# A minibinder against a Helicobacter rhodanese domain

The target was a rhodanese domain-containing protein from Helicobacter. Its site combined a partly hydrophobic helical surface, several acidic side chains and nearby loops.

Target sequence: MQLKGKNNLSLATPIYVNDLENQKFLIVDIRDEEDFKAAHIKDSIHLTSAQDVYQYAKSHQDEKILLVCYSGHTASVLGTHLIEAGCKNIYYFDDYFAHFELLGFLG

Starting binder, 79 residues: MLTREQKEEILNKVFYSEGKTAKEIVNSVYDFMKKNGASNEEILNVLGIFYRGLEKIDDLMSRQLRKELKKKIKKVEKQ

Folding the sequences together gives this model.
Amino acid sequence: MQLKGKNNLSLATPIYVNDLENQKFLIVDIRDEEDFKAAHIKDSIHLTSAQDVYQYAKSHQDEKILLVCYSGHTASVLGTHLIEAGCKNIYYFDDYFAHFELLGFLG
Amino acid sequence: MLTREQKEEILNKVFYSEGKTAKEIVNSVYDFMKKNGASNEEILNVLGIFYRGLEKIDDLMSRQLRKELKKKIKKVEKQ
């Protein structure tokens, strides 16, 4: 048995830890508010409704939007919905949030 | 004092081990940290990161890992 995370299916583009260092993302954290307030990736914003993320992505069409959740799964599903709705700049972190905390990405 | 490379190995041991039980995974991570000279404070911090990171994930392996992480955390706190 192993944890499920990496290799979630999505129409959006999966991102892994090694991809972060060479690309600039606008990071959207879609976890629960309490967890975001307790700790979050430096410069990330908190949005939880698909409509809010959609409007944010439309307002920043020249930027790469990185969706971040607990394990990659919710972000992969939302990513598909956003691509189906016409967004083109949607990426998701296809791994566990613990990567950010352990590797020092929190602000 | 764990290095970035050691932290990446720890992440791999937790999330990408195949055929390991939750107990084996937690013991492997603990033994690795001890072997590399991590203090009890650093060990507790790392174990806590995984415990918190799995709280909102609802599958059998996540539940088993949280149980074993909690056991190991309590044991290290007694040291």

The site ran from target A98, H99, E101, L102 and L103, in a helix, past D95 and Y96 to Y70, D32 and D35, with the N-terminal segment alongside. All structures and outcomes here came from computer prediction, and none was measured in an assay. Each trial made three substitutions in the parent sequence, meaning the best binder so far, and was compared with it.

## Binder helix 1 against the target helix

Trial 1 made K7Y, L11W and R52Y. Binder K7 had touched target L102, L11 had rested on target H99, L102 and L103, and R52 had formed a salt bridge with target E101. Predicted binding was far weaker. The binder could not be placed reliably; crowding and the loss of a charge pair were possible causes.

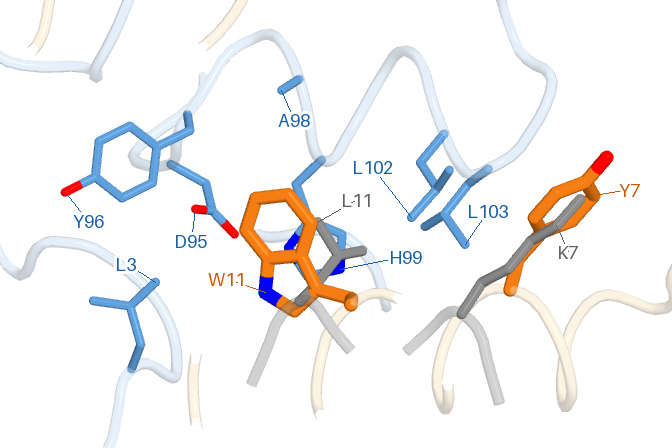
Binder L11W and K7Y are shown near target H99, L102 and L103, with old side chains gray, new ones orange and target residues blue. Here and below, any dashes link polar atoms that lie close in one sampled model; the discussion ignores those that don't recur across predictions.

Trial 2 combined I10K, L11F and F15K. Binder I10 and L11 had shared target L102, while F15 had met target L3, Y96, A98 and H99. The variant ranked far lower, with no dependable pose. Burying two lysines against largely nonpolar partners was probably costly.

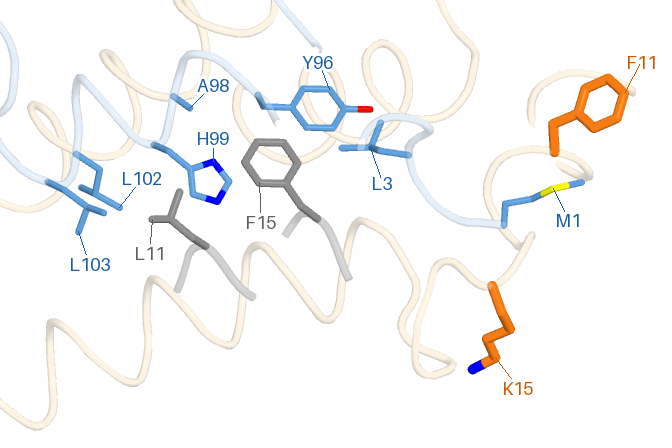
Binder F15K and L11F are overlaid on the parent pose near target Y96, H99 and L102.

Trial 3 introduced R4V, F15I and D59Y. Apart from the F15 contacts, binder R4 had paired with target E21 and touched L103, and binder D59 had grazed target L3. The modelled interaction became much weaker. Its geometry was uncertain, though losing both a salt bridge and an aromatic face may have mattered.

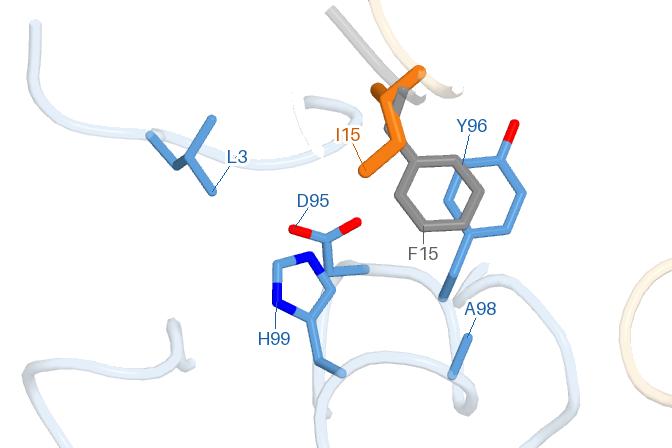
Binder F15I is shown beside target L3, Y96, A98 and H99.

## Binder helix 3 and the flanking polar contacts

Trial 4 made Y16R, V46F and F50L. Binder Y16 had touched target K6 and hydrogen-bonded to D95; binder V46 and F50 had met target L102, with F50 also reaching A98. It ranked far lower. Both helix 3 positions still touched L102, but R16 met only target K4, so the missing D95 bond was a plausible cost.

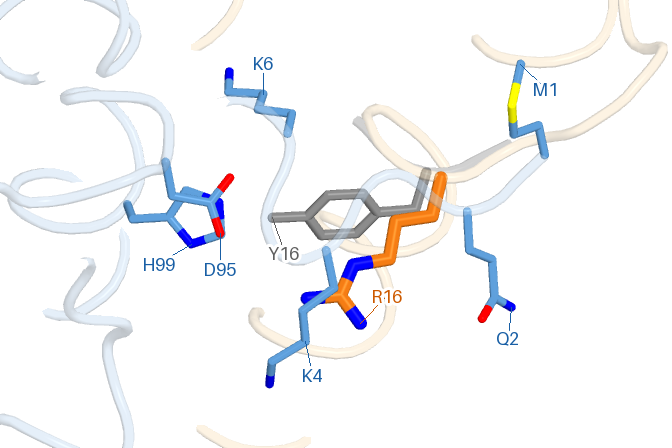
Binder Y16R is shown with target K4, K6 and D95.

Trial 5 combined E18H, I49E and K56R. Binder E18 had grazed target Q2, I49 had covered target A98, E101 and L102, and K56 had bridged target D32 and D35 while hydrogen-bonding to Y70. The set was expected to reduce affinity sharply. No reliable pose emerged, and the new glutamate may have repelled E101.

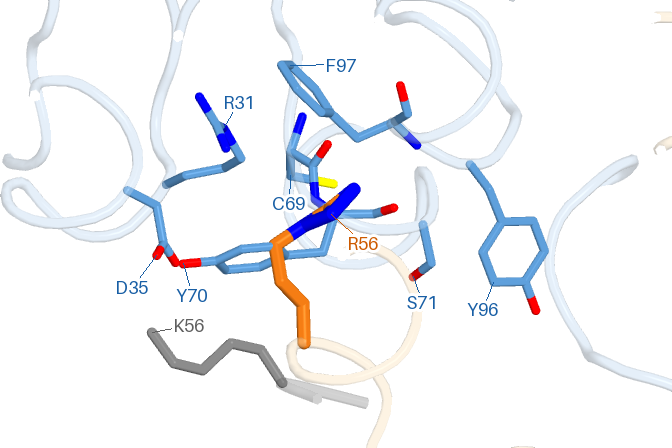
Binder K56R is overlaid on the parent pose near target D35 and Y70.

Trial 6 introduced I49H, R52E and M61S. Binder I49 and R52 had both engaged target E101, and M61 had lain against target Q2 and L3. Predicted binding was much weaker, and the placement was uncertain. Reversing the charge at 52 probably turned attraction into repulsion.

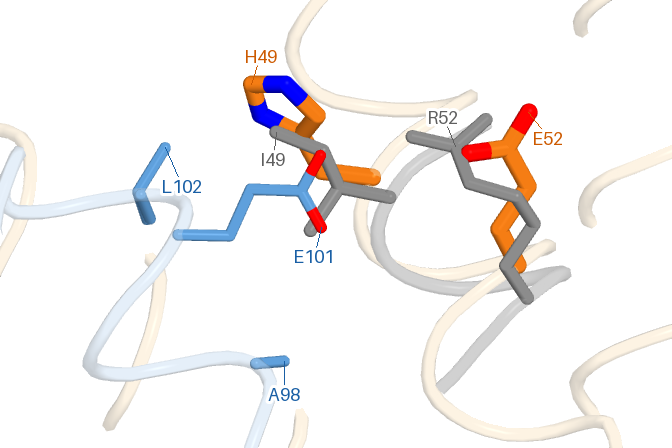
Binder I49H and R52E are shown with target A98, E101 and L102.

Trial 7 made F15L, R52K and K56N, changing the ring beside target Y96 and the partners of target E101, D32 and D35. It ranked far lower. Binder L15 lost target L3 and A98, K52 only brushed E101, and N56 touched Y70 and hydrogen-bonded to D35. Reduced packing and lost salt bridges likely added up.

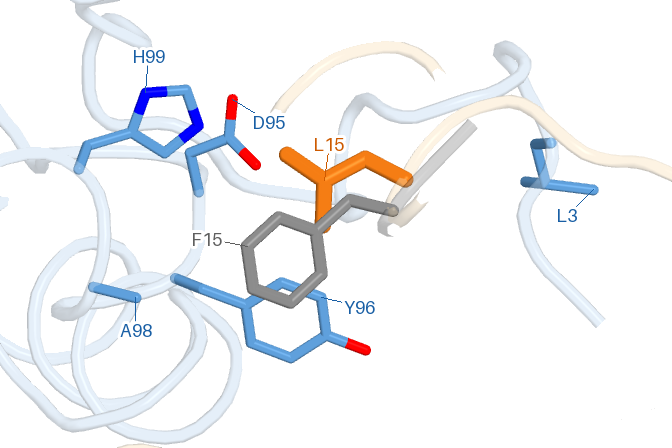
Binder F15L is shown near target L3, Y96, A98 and H99.

Trial 8 combined R4I, V46A and L54Y, at positions that had contacted target E21 and L103, L102, and Y96, respectively. The modelled interaction weakened greatly. The binder shifted, I4 and A46 hardly reached the target, and Y54 found no lasting partner. Losing several supports at once may have allowed the movement.

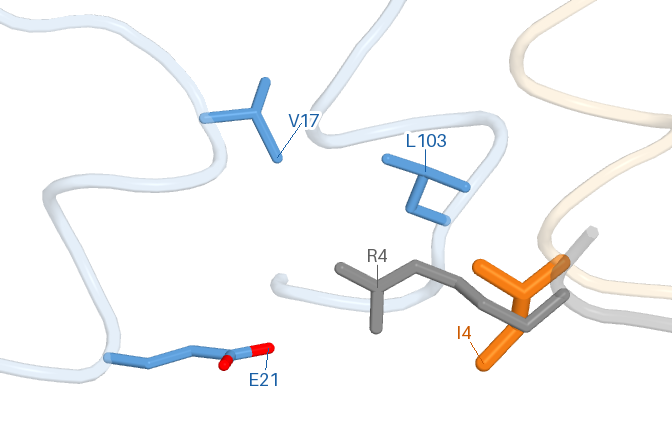
Binder R4I is shown with target V17, E21 and L103.

## The surface around target D95 and Y96

Trial 9 introduced Y16E, S17T and M61V. Binder Y16 had bonded to target D95, S17 had skimmed target Q2, and M61 had met target Q2 and L3. The variant ranked far lower and had no trustworthy pose. An acid beside D95 was probably a poor replacement for a hydrogen-bond donor.

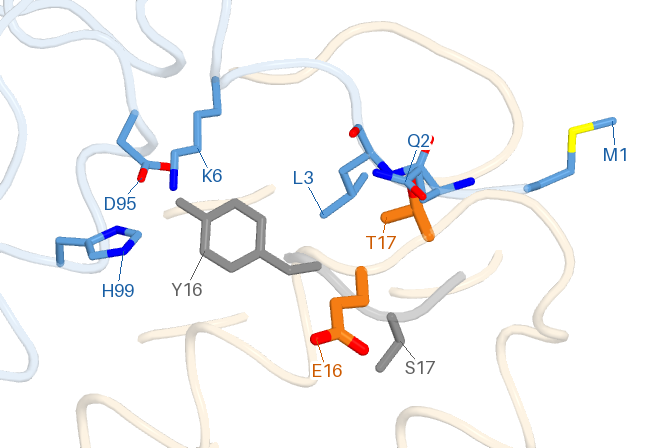
Binder Y16E and S17T are overlaid on the parent pose near target Q2, K6 and D95.

Trial 10 made K7L, L11W and S17F. Binder K7 and L11 had leaned on the target helix around L102, while S17 had grazed target Q2. Predicted binding was far weaker. W11 touched target Y96, A98 and L102 and hydrogen-bonded to H99, but the binder moved: F15 left A98 and H99, and Y16 lost its D95 bond. The bulky indole seemed to gain contacts at its neighbors' expense.

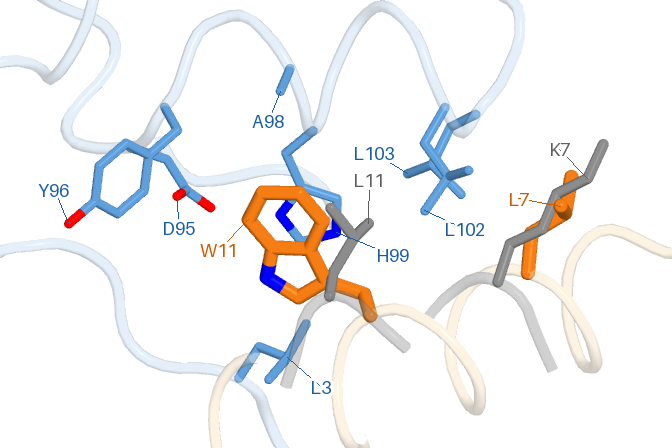
Binder L11W and K7L are shown with target Y96, A98, H99 and L102.

Trial 11 combined K20L, F50L and S62F. Binder K20 had lacked a regular partner, F50 had met target A98 and L102, and S62 had brushed target L3. This design ranked higher and became the parent sequence. F62 lay against target Y96, while L20 and L50 made no persistent target contact; binder E8 also gained target L103, and L11 gained target A98. The new aromatic contact was a likely contributor. F50L had also appeared in trial 4, so its own effect remained unclear.

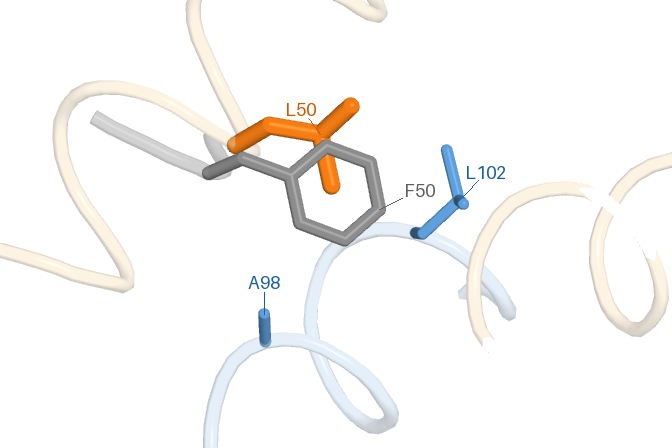
Binder F50L is shown near target A98 and L102.

Trial 12 introduced E8L, N12Q and I57F. Binder E8 had touched target L103, N12 had grazed target K4, and I57 had met target S71 and Y96. The modelled interaction got stronger, and all three substitutions were carried forward. L8 added target V17 and F57 added target Y70, while Q12 had no consistent partner. Binder R4 also gained a hydrogen bond to target N18. Broader hydrophobic coverage plausibly outweighed some packing lost along helix 1.

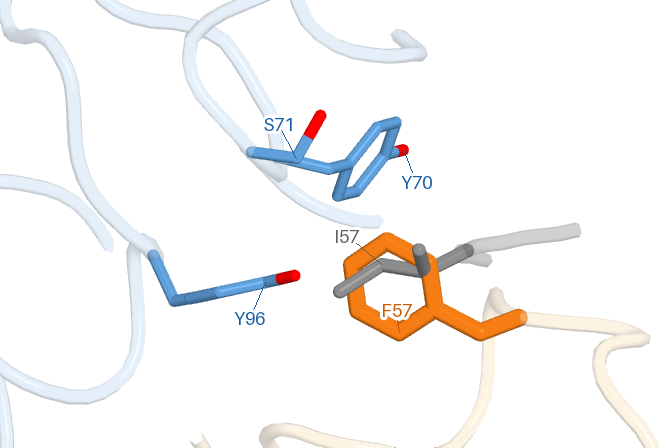
Binder I57F is shown with target Y70, S71 and Y96.

## The patch around target H99 and L102

Trial 13 made K7W, F15L and Y16A. In the new parent sequence, K7 had touched target L102 and L103, F15 had met target Y96 and A98, and Y16 had hydrogen-bonded to target K6 and D95. A large reduction in affinity was predicted. The pose was unresolved, perhaps because two adjacent aromatic anchors were gone.

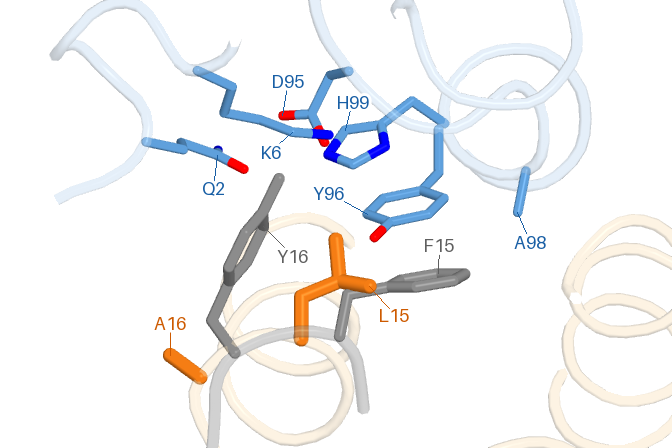
Binder Y16A and F15L are overlaid on the parent pose near target K6, D95, Y96 and A98.

Trial 14 combined V46K, I49M and F62D. Binder V46 and I49 had contacted target L102, and F62 had rested on target Y96. It ranked far lower, without a reliable placement. Charges at two formerly hydrophobic contacts probably suited these partners poorly.

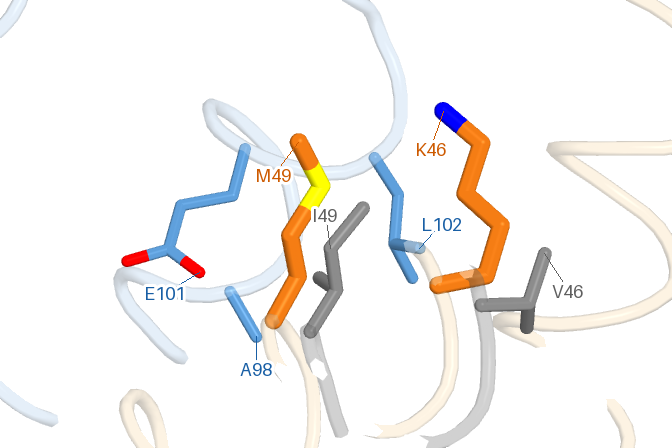
Binder I49M and V46K are shown with target A98, E101 and L102.

Trial 15 introduced L8W, L11V and Y16L. Binder L8 had met target V17 and L103, L11 had covered target A98, H99 and L102, and Y16 had bonded to target K6 and D95. Predicted binding fell steeply. W8 instead met target Q2, L3, N18 and H99, V11 kept only H99, and L16 touched only L3. The tryptophan's new contacts apparently could not offset the lost packing and hydrogen bonds.

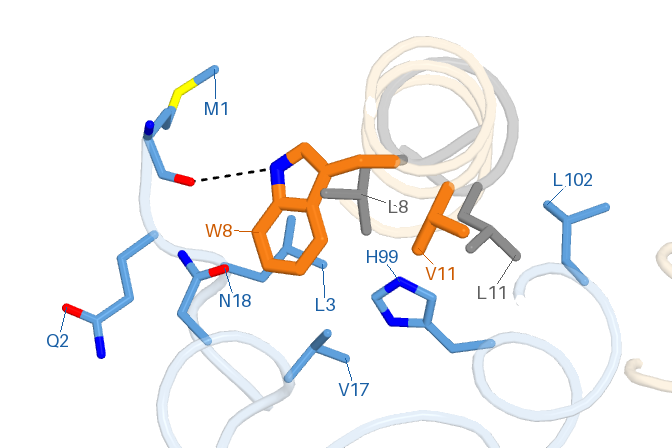
Binder L8W and L11V are shown near target L3, V17, N18 and H99.

Trial 16 made L11S, V46E and F62L. Binder L11 and V46 had shared target L102, and F62 had met target Y96. The modelled interaction was far weaker. S11 hydrogen-bonded to target H99 but lost A98 and L102, while E46 and L62 scarcely reached their partners. Polar groups seemed poor substitutes for nonpolar cover here.

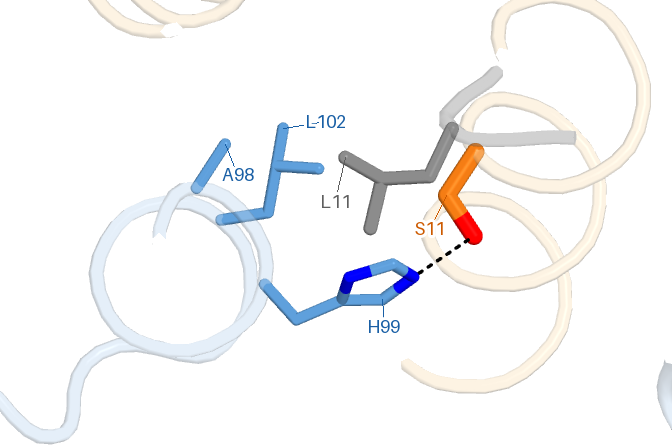
Binder L11S is shown with target A98, H99 and L102.

## The target's loops

Trial 17 combined K7S, Y16W and K56R. Binder K7 had touched target L102 and L103, Y16 had bonded to target K6 and D95, and K56 had paired with target D32 and D35. The variant ranked far lower. S7 kept only L102, W16 lay against target K4 and K6 without those hydrogen bonds, and R56 lost D32. Even the two conservative exchanges appeared to disturb the geometry of polar contacts.

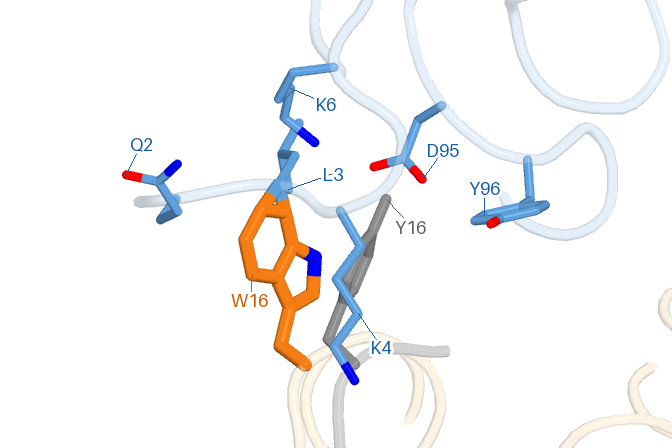
Binder Y16W is shown near target K4, K6, D95 and Y96.

Trial 18 introduced G19Y, E41K and F62H. Binder G19 and E41 had made no lasting target contact, whereas F62 had rested on target Y96. The set was expected to enhance affinity and was kept. H62 hydrogen-bonded to Y96, and binder Q12 gained contacts with target L3 and K4, including a bond to the K4 backbone. A polar ring may have suited the tyrosine, but contacts did not explain any contribution from Y19 or K41, which still lacked target partners.

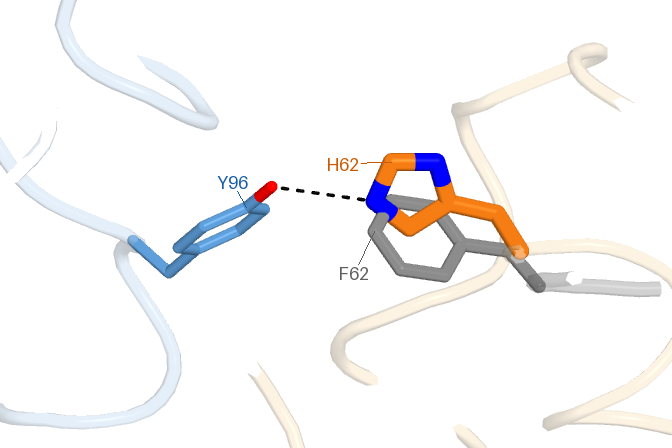
Binder F62H is shown beside target Y96.

## The whole interface

The design from trial 18 was the best overall and ranked far higher than the start. It carried E8L, N12Q, G19Y, K20L, E41K, F50L, I57F and S62H.

Final binder: MLTREQKLEILQKVFYSEYLTAKEIVNSVYDFMKKNGASNKEILNVLGILYRGLEKFDDLMHRQLRKELKKKIKKVEKQ

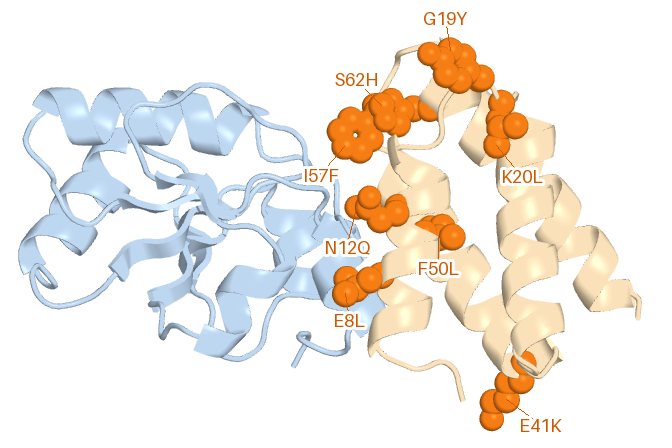
The final complex is shown with the target pale blue, the binder pale orange and side chains that differ from the start as orange spheres.

Because substitutions came in groups, the preferences at single positions remained inferences. The predictions favored a nonpolar center, with binder L11, V46 and I49 around target L102, extended by binder L8 toward target V17 and L103. Around target Y96 they favored rings: phenylalanine at binder positions 15 and 57, and histidine or phenylalanine at 62.

At the edges, they favored binder Y16 for hydrogen bonds to target K6 and D95, and binder R4, R52 and K56 opposite target E21, E101 and the D32 and D35 pair, respectively. They disfavored designs that put charges in the nonpolar center, enlarged or shrank L11, replaced F15 or Y16, or disturbed those salt bridges, even with a side chain of the same charge.